# Designing a minibinder against ribonuclease VapC

The target was ribonuclease VapC from Acidobacteriaceae.

Target sequence: MGARYLLDTNTFSYIATGISPAARAEFQRLLHDPAAEVCISSITEAEVRYGMAKRALGPTRTRAIESLLLTVDILPWDSSAASVYGKARVAIEALGITVAAMDMLIGAHAASVGAVLVTRDSIFESIGTMLHLTATANWATDLP

Starting binder sequence: MSSSSAGSSRGVRLLFEKMKDPELDKEIRAAMRQVAAEQGLPPPSPDPITAADVRSFLRLAWDDPRYQDIIFR

The two are predicted to dock like this:
């Protein structure tokens, strides 16, 4: 089995909207790799659909987002993710680290499925060990 | 059909549902052939179209307006 990549919500959005050509290029490269899997959590889908409803996007942006949602694998957040989450949350709180709830859920999901978490959020350098993340990667290297 | 493709990609299921309409089926198959040719890839299976064919098409054409115009009609 090849590598599995789980995109966080911001990275998904950068690819869908084209704000990060670098992230798009990496995504396209991996789509041509039959050993690679690119996925998102159902938590990310929930956040994306909230963002679309909140912002009242035009048809071009809406189609880009919906098209990418149809293309990536969407993994249900399940009991394996919940087990990782519970243990990691206790460890992270014991260190006094504040992490957004959605980042905790998405990070735990990536760890539970053995995926590389694709994120530019440096918080995952601090908490990746407590989550038992396989690895992290930042594809949006061209954003400030 | 592979069981893994049926469980994870809504795009694959949506395209198969749209292909039940003979007119959309014809348009989708034409788009699949065009995209494969542009990428230097073999054409999709002539009959039956497989879940792998559809998945390959989605991965290549997800941001292509020709595909989007068909799928979001």
């Amino acid at each position: 089995m090849g590598a599995r990549y789980l995109l966080d919500t911001n990275t998904f959005s950068y690819i869908a909207t084209g704000i990060s050509p670098a992230a798009r290029a990496e995504f396209q490269r991996l789509l041509h790799d039959p050993a690679a899997e690119v996925c998102i959590s159902s938590i990310t889908e929930a956040e994306v659909r909230y963002g679309m409803a909140k912002r009242a996007l035009g048809p071009t942006r809406t189609r880009a987002i919906e098209s990418l949602l149809l293309t990536v694998d969407i993994l249900p957040w399940d009991s394996s993710a919940a087990s990782v989450y519970g243990k990691a949350r206790v460890a992270i709180e014991a260190l006094g680290i504040t992490v957004a709830a959605m980042d905790m859920l998405i990070g735990a999901h990536a760890a539970s499925v053995g995926a590389v978490l694709v994120t530019r959020d440096s918080i995952f350098e601090s908490i990746g060990t407590m989550l038992h993340l396989t690895a992290t990667a930042n594809w949006a290297t061209d954003l400030p | 059909m592979s069981s893994s493709s049926a469980g994870s990609s809504r795009g694959v299921r949506l395209l198969f549902e749209k292909m039940k309409d003979p007119e959309l089926d014809k348009e989708i198959r034409a788009a699949m052939r065009q995209v494969a040719a542009e990428q230097g890839l073999p054409p999709p299976s002539p009959d039956p179209i497989t879940a792998a064919d559809v998945r390959s098409f989605l991965r290549l054409a997800w941001d292509d307006p020709r595909y989007q115009d068909i799928i979001f009609r």

All structures and binding effects described here were predicted by computation, and none was measured.

## 1. Position 10

The first candidate changed R to Y at position 10, in the binder's first helix. The arginine formed a salt bridge with target E45 but lay near the like charge of target R49. Computed binding went down, and the starting sequence remained the working design. No reliable pose emerged, though losing the salt bridge may have mattered in this setting.

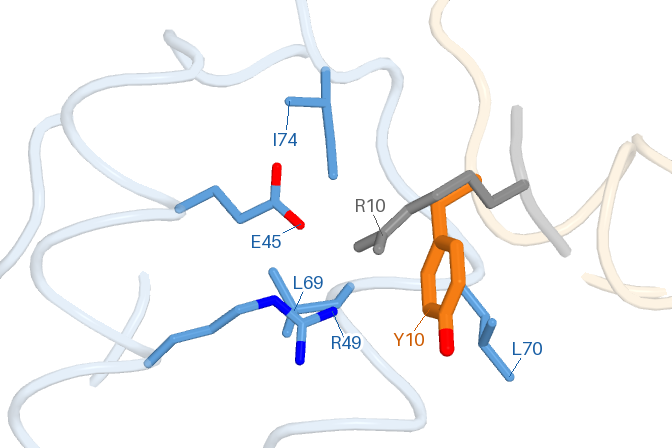
R to Y at position 10, with the old side chain gray, the new one orange, and target E45, R49, L69, L70 and I74 blue. In every panel, a dashed line is a polar contact in that particular model; the description keeps to bonds found in a majority of the models.

## 2. Position 58

In the third helix, L to Y at position 58 replaced a leucine that only grazed target L70 and T71. This candidate scored below the working design and was dropped. Its placement was uncertain, so contacts could not explain the loss.

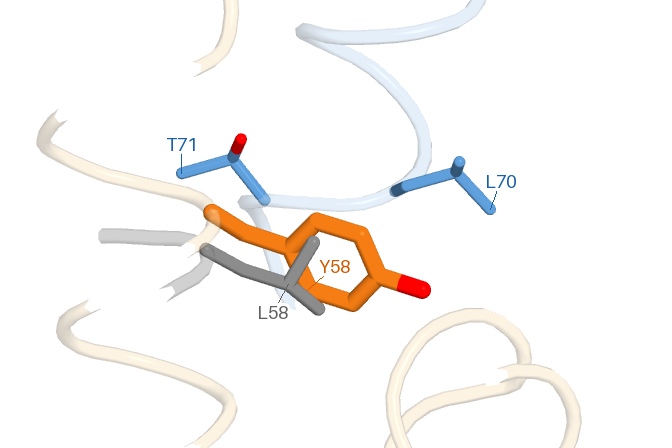
L to Y at position 58, beside target L70 and T71.

## 3. Positions 11 and 60

Two mutations came together: G to F at position 11 and L to M at position 60. The glycine made a backbone-to-backbone hydrogen bond with target L70, and the leucine rested against target H32. Computed binding fell sharply, and neither was kept. No dependable pose was found. Glycine lets backbones approach closely, so a phenyl ring may have obstructed that approach, but neither mutation was tested alone.

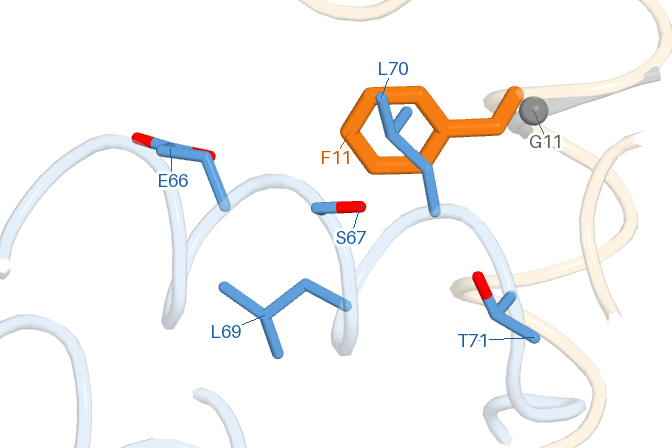
G to F at position 11, laid onto the earlier pose near target E66, S67, L69, L70 and T71.

## 4. Position 14

Next came L to Y at position 14, where the first helix lay against target L70. Computed binding went up, and this became the working design. The tyrosine still touched L70. Elsewhere, binder W62 gained packing against target S67 and binder Q68 against target R63, while binder D63 lost its salt bridge to target R24. The larger ring may have helped seat neighboring parts of the binder.

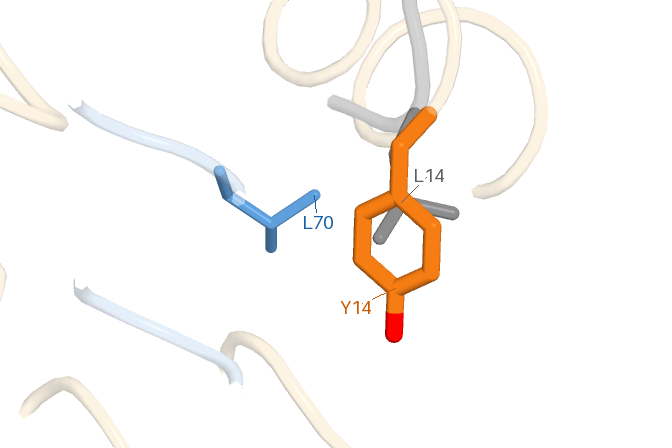
L to Y at position 14, beside target L70.

## 5. Positions 10 and 58

This candidate combined R to V at position 10 with L to K at position 58. The arginine paired with target E45 near R49, and the leucine brushed target L70 and T71. It scored far below the working design and was discarded. With no trustworthy pose, the removed salt bridge and the new charge beside a hydrophobic patch both remained possible causes.

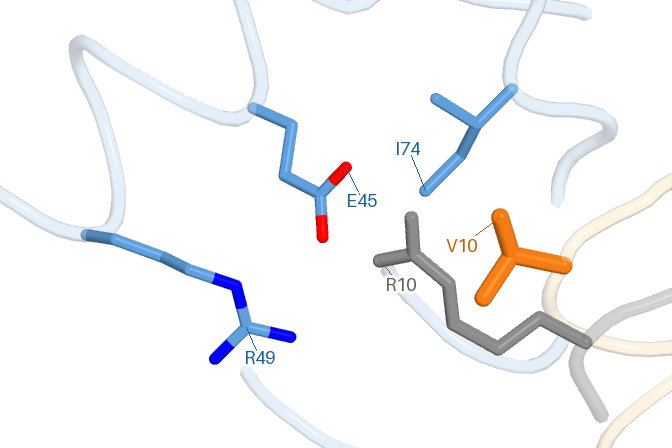
R to V at position 10, with target E45, R49 and I74.

## 6. Position 59

The mutation R to W at position 59 replaced a third-helix arginine lying against target L31. Computed binding went down steeply, so the arginine stayed. The new tryptophan contacted target I15, R24, F27, L31 and L68, and the binder shifted. Despite some new contacts elsewhere, binder W62 lost target I15 and F27, and binder Y14 lost target L70. The two tryptophans probably competed for one hydrophobic site.

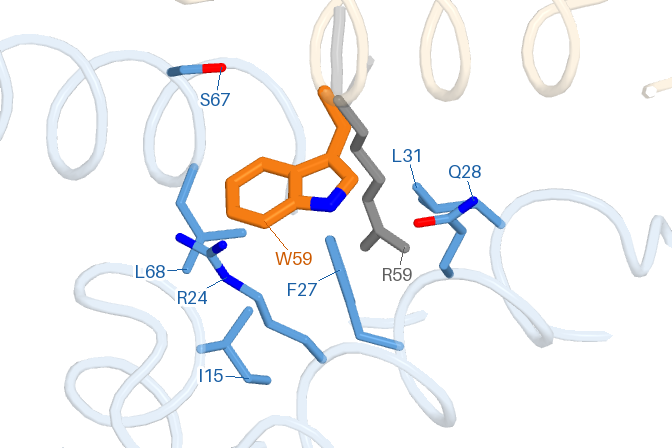
R to W at position 59, with the old binder laid onto the new pose near target I15, R24, F27, L31 and L68.

## 7. Position 62

With W to H at position 62, the candidate altered a third-helix residue that touched target I15, F27, S67, L68 and T71 and made a backbone hydrogen bond to S67. It scored far below the working design and was set aside. The binder could not be placed reliably. Histidine's smaller, more polar ring probably covered too little of this largely hydrophobic surface.

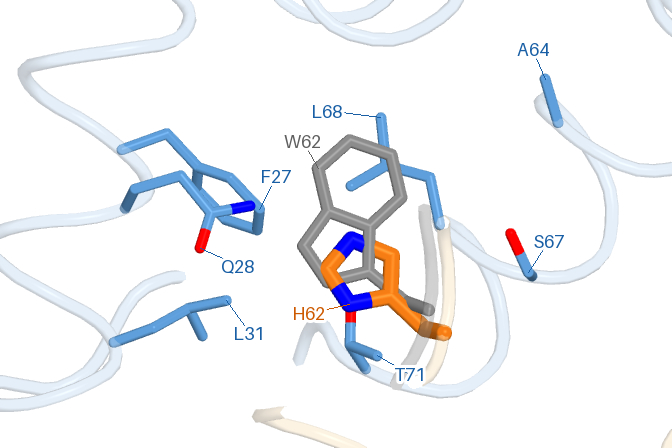
W to H at position 62, among target F27, Q28, L31, S67, L68 and T71.

## 8. Position 60

On the same helix, L to F at position 60 changed the side chain resting on target H32. The candidate scored above the working design and replaced it. Phenylalanine kept the H32 contact, and binder W62 additionally reached target Q28. An aromatic ring may have suited the flat histidine better than a branched leucine did.

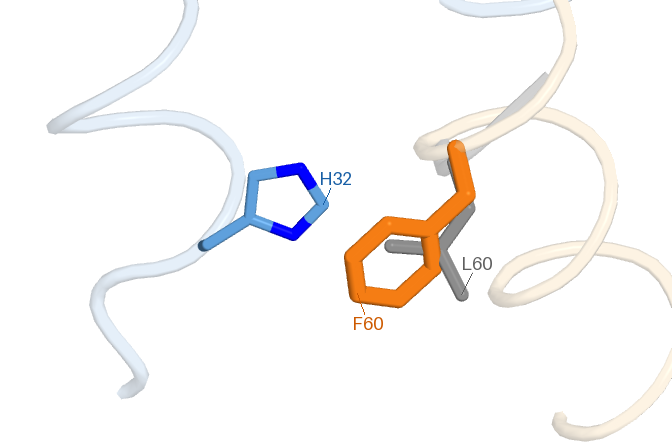
L to F at position 60, beside target H32.

## 9. Position 63

The loop mutation D to E at position 63 lengthened an acid that hydrogen-bonded to target Q28. Computed binding was essentially unchanged, and aspartate was retained. Glutamate kept that bond and added packing and a salt bridge with target R24. The cost of ordering and desolvating a flexible charged side chain may have offset these contacts.

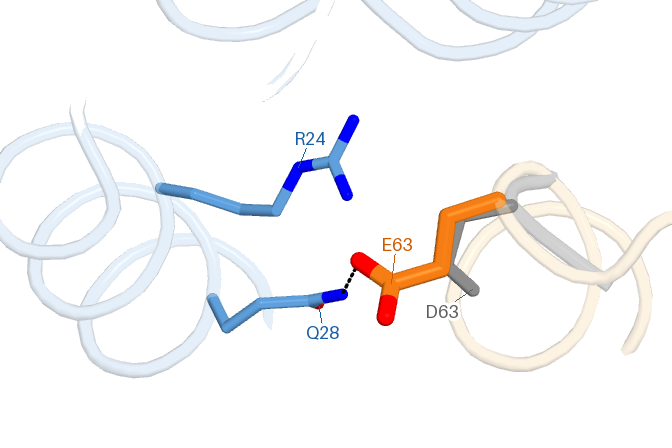
D to E at position 63, with target R24 and Q28.

## 10. Position 14

Changing Y to L at position 14 restored the original residue where tyrosine touched target L70. Computed binding dropped a long way, so tyrosine stayed. Leucine still met L70, but binder W62 lost target Q28. As in candidate 4, the ring seemed to influence how the rest of the interface settled.

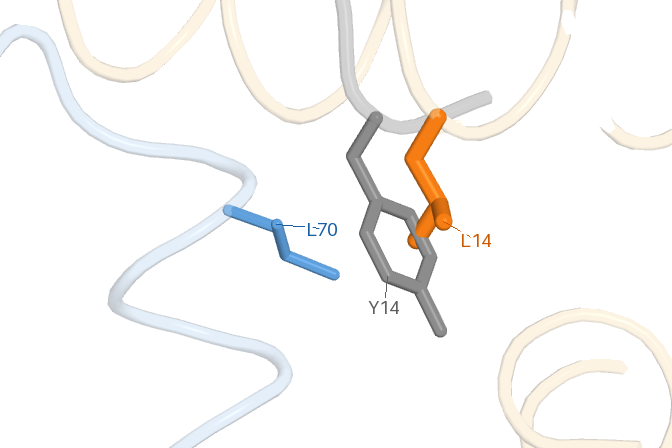
Y to L at position 14, beside target L70.

## 11. Position 72

In the fourth helix, F to W at position 72 enlarged a ring lying against target R63, E66, S67 and L70. The result scored far below the working design and was not kept. Tryptophan held those contacts and hydrogen-bonded to S67, and other polar contacts appeared. However, binder W62 lost target Q28, and binder D69 lost its salt bridge with target R63. The extra bulk may have disturbed the surrounding fit.

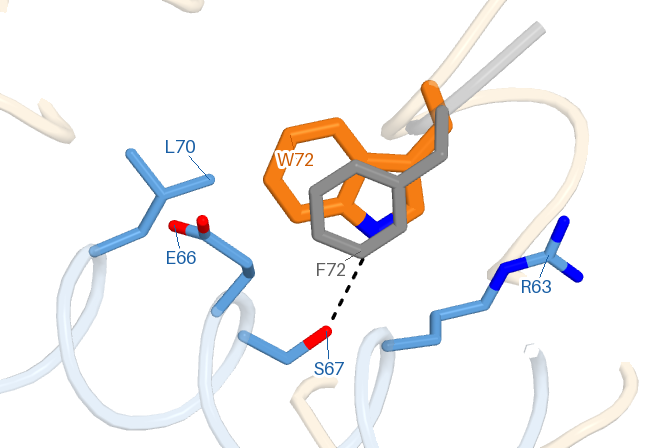
F to W at position 72, with target R63, E66, S67 and L70.

## 12. Position 62

Here W to N at position 62 replaced the ring spanning target I15, F27, Q28, S67, L68 and T71. Computed binding went down heavily, and tryptophan remained. No credible pose emerged. A small polar amide was probably a poor substitute for a broad aromatic surface.

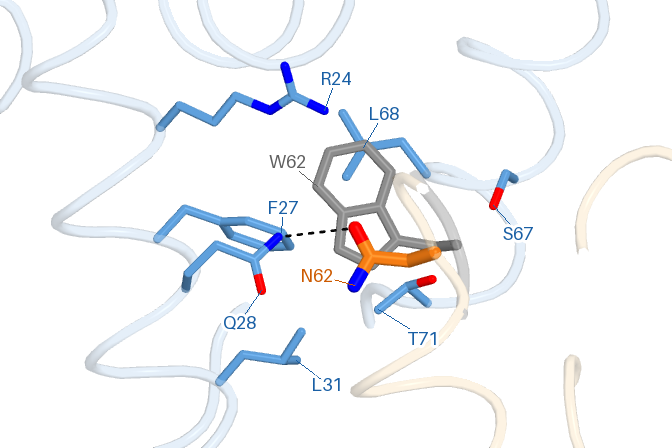
W to N at position 62, among target R24, F27, Q28, S67, L68 and T71.

## 13. Position 62

The mutation W to G at position 62 removed the side chain from that same target patch around F27 and L68. This candidate scored far below the working design and was dropped. Its pose was unresolved. Glycine could in principle still make the backbone hydrogen bond to target S67, but it offered no side-chain packing and may have loosened the helix.

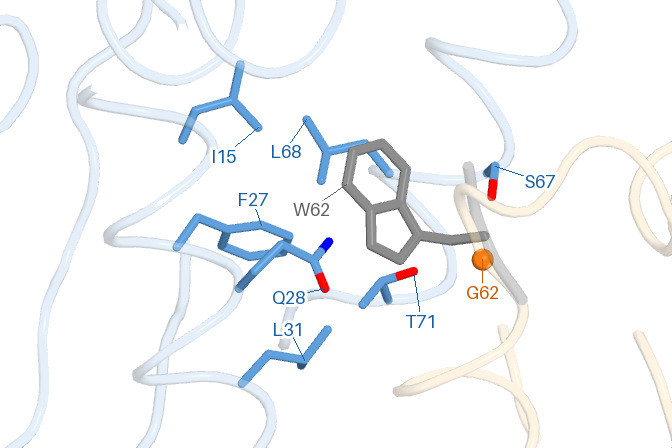
W to G at position 62, among target I15, F27, Q28, S67, L68 and T71.

## 14. Position 9

Just before the first helix, S to Q at position 9 replaced a serine in marginal contact with target D73. Computed binding held about level, and serine was kept. Glutamine found no lasting partner on the target, suggesting that this side chain contributed little.

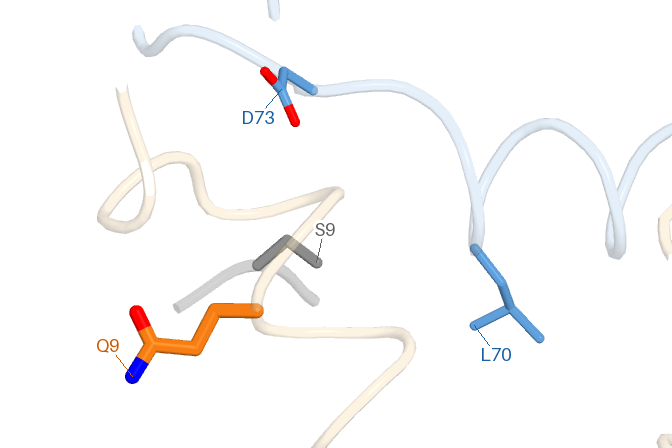
S to Q at position 9, near target L70 and D73.

## 15. Position 58

The mutation L to Y at position 58 returned, now alongside binder Y14 and F60. The leucine still only skimmed target L70 and T71. The candidate scored about even with the working design and was not adopted. Tyrosine packed against both residues without evident benefit. The contrast with candidate 2 suggested that tolerance for it depended on the rest of the binder.

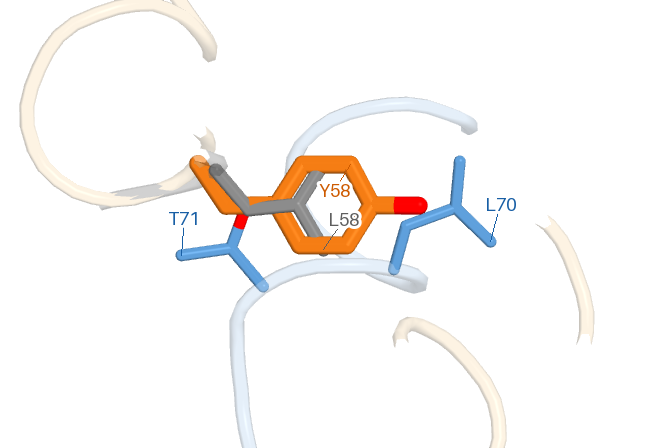
L to Y at position 58, with target L70 and T71.

## 16. Position 68

In the fourth helix, Q to M at position 68 replaced a glutamine lightly touching target R63, A64 and S67. Computed binding hardly moved, leaving the working design as it was. Methionine lay against R63 and S67, but perhaps this flexible side chain buried too little surface to matter.

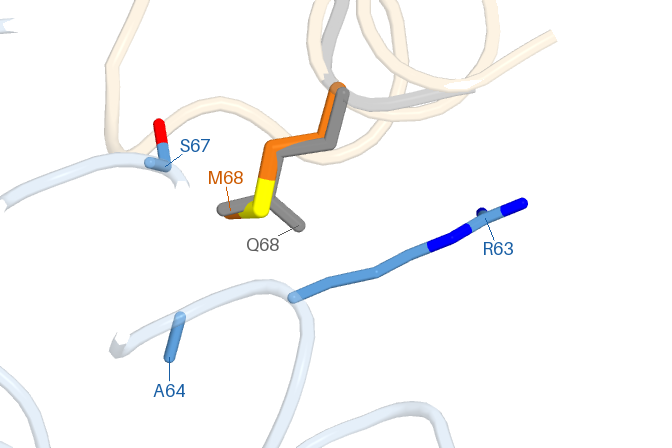
Q to M at position 68, with target R63, A64 and S67.

## 17. Positions 10 and 68

This candidate paired R to Y at position 10 with Q to I at position 68. By now the arginine sat near target R49 without its salt bridge to target E45, while the glutamine grazed target R63, A64 and S67. Computed binding went up, and both mutations entered the working design.

Binder Y10 hydrogen-bonded to target R49 and packed against target L69, L70 and I74. Binder I68 rested on target R63, and binder L58 settled against target L70. Exchanging charge repulsion for a hydrogen bond and hydrophobic contact plausibly helped. Yet the same tyrosine had lowered computed binding in candidate 1, where there was a salt bridge to lose, and isoleucine was never tried alone, so neither could take sole credit.

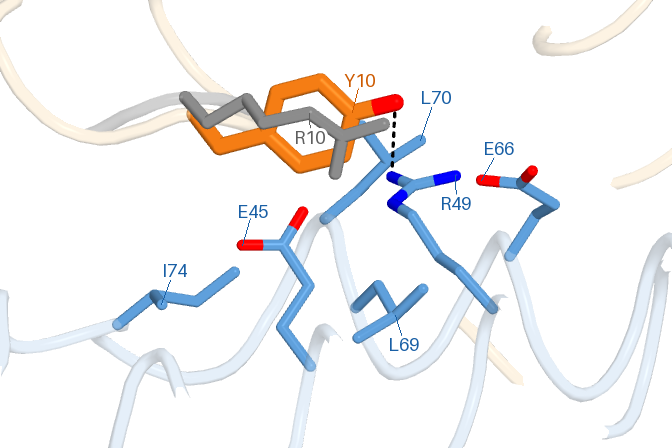
R to Y at position 10, among target E45, R49, E66, L69, L70 and I74.

## 18. Positions 58 and 62

The mutations were L to A at position 58 and W to Y at position 62. The leucine touched target L70, and the tryptophan contacted target I15, R24, F27, Q28, S67, L68 and T71. Computed binding fell greatly, and both were rejected. No reliable pose was obtained. Losing tryptophan fitted the earlier pattern, although trimming the leucine may also have contributed.

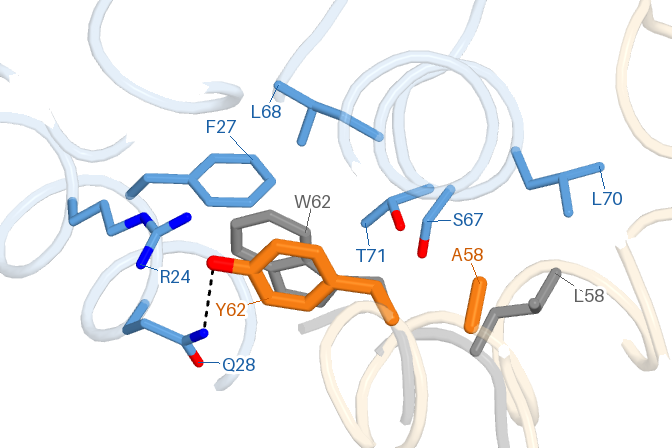
W to Y at position 62 and L to A at position 58, with target R24, F27, Q28, S67, L68, L70 and T71.

## What the predictions favored

The best design was candidate 17, which carried Y10, Y14, F60 and I68. It scored far above the starting binder, and its interface was predicted with confidence.

Final binder sequence: MSSSSAGSSYGVRYLFEKMKDPELDKEIRAAMRQVAAEQGLPPPSPDPITAADVRSFLRFAWDDPRYIDIIFR

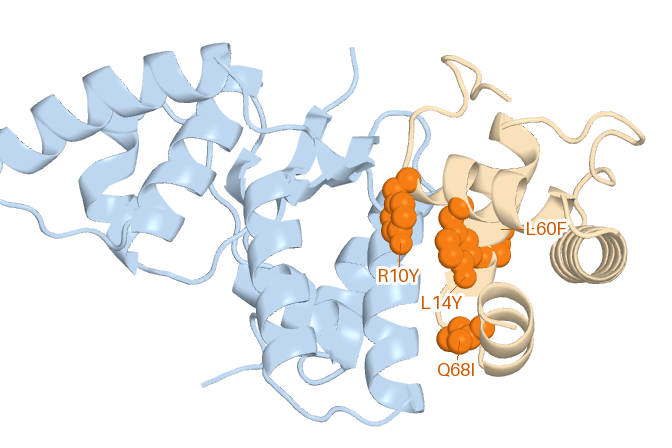
The final complex, with the target pale blue, the binder pale orange, and side chains that differ from the start as orange spheres.

Above all, the predictions favored tryptophan at binder position 62, covering the target patch around I15, F27 and L68. Other aromatic residues supported it: tyrosine at 14 against target L70, phenylalanine at 60 against target H32, and phenylalanine at 72 along target R63, E66, S67 and L70. Tyrosine at 10, offering both a ring and a hydrogen bond, was favored together with hydrophobic isoleucine at 68. The best design also kept binder G11 and L58 against target L70, binder R59 against target L31, and binder D69 paired with target R63.

The predictions argued against replacing binder W62 with smaller residues, returning position 14 to leucine, or placing tryptophan at 59 or 72. Bulk at 11 and positive charge at 58 were also suspect, though each was tested only in a pair. Extra contacts from single mutations at 58, 63 and 68 left computed binding about level. This target appeared to favor aromatic packing that left binder W62 fully seated.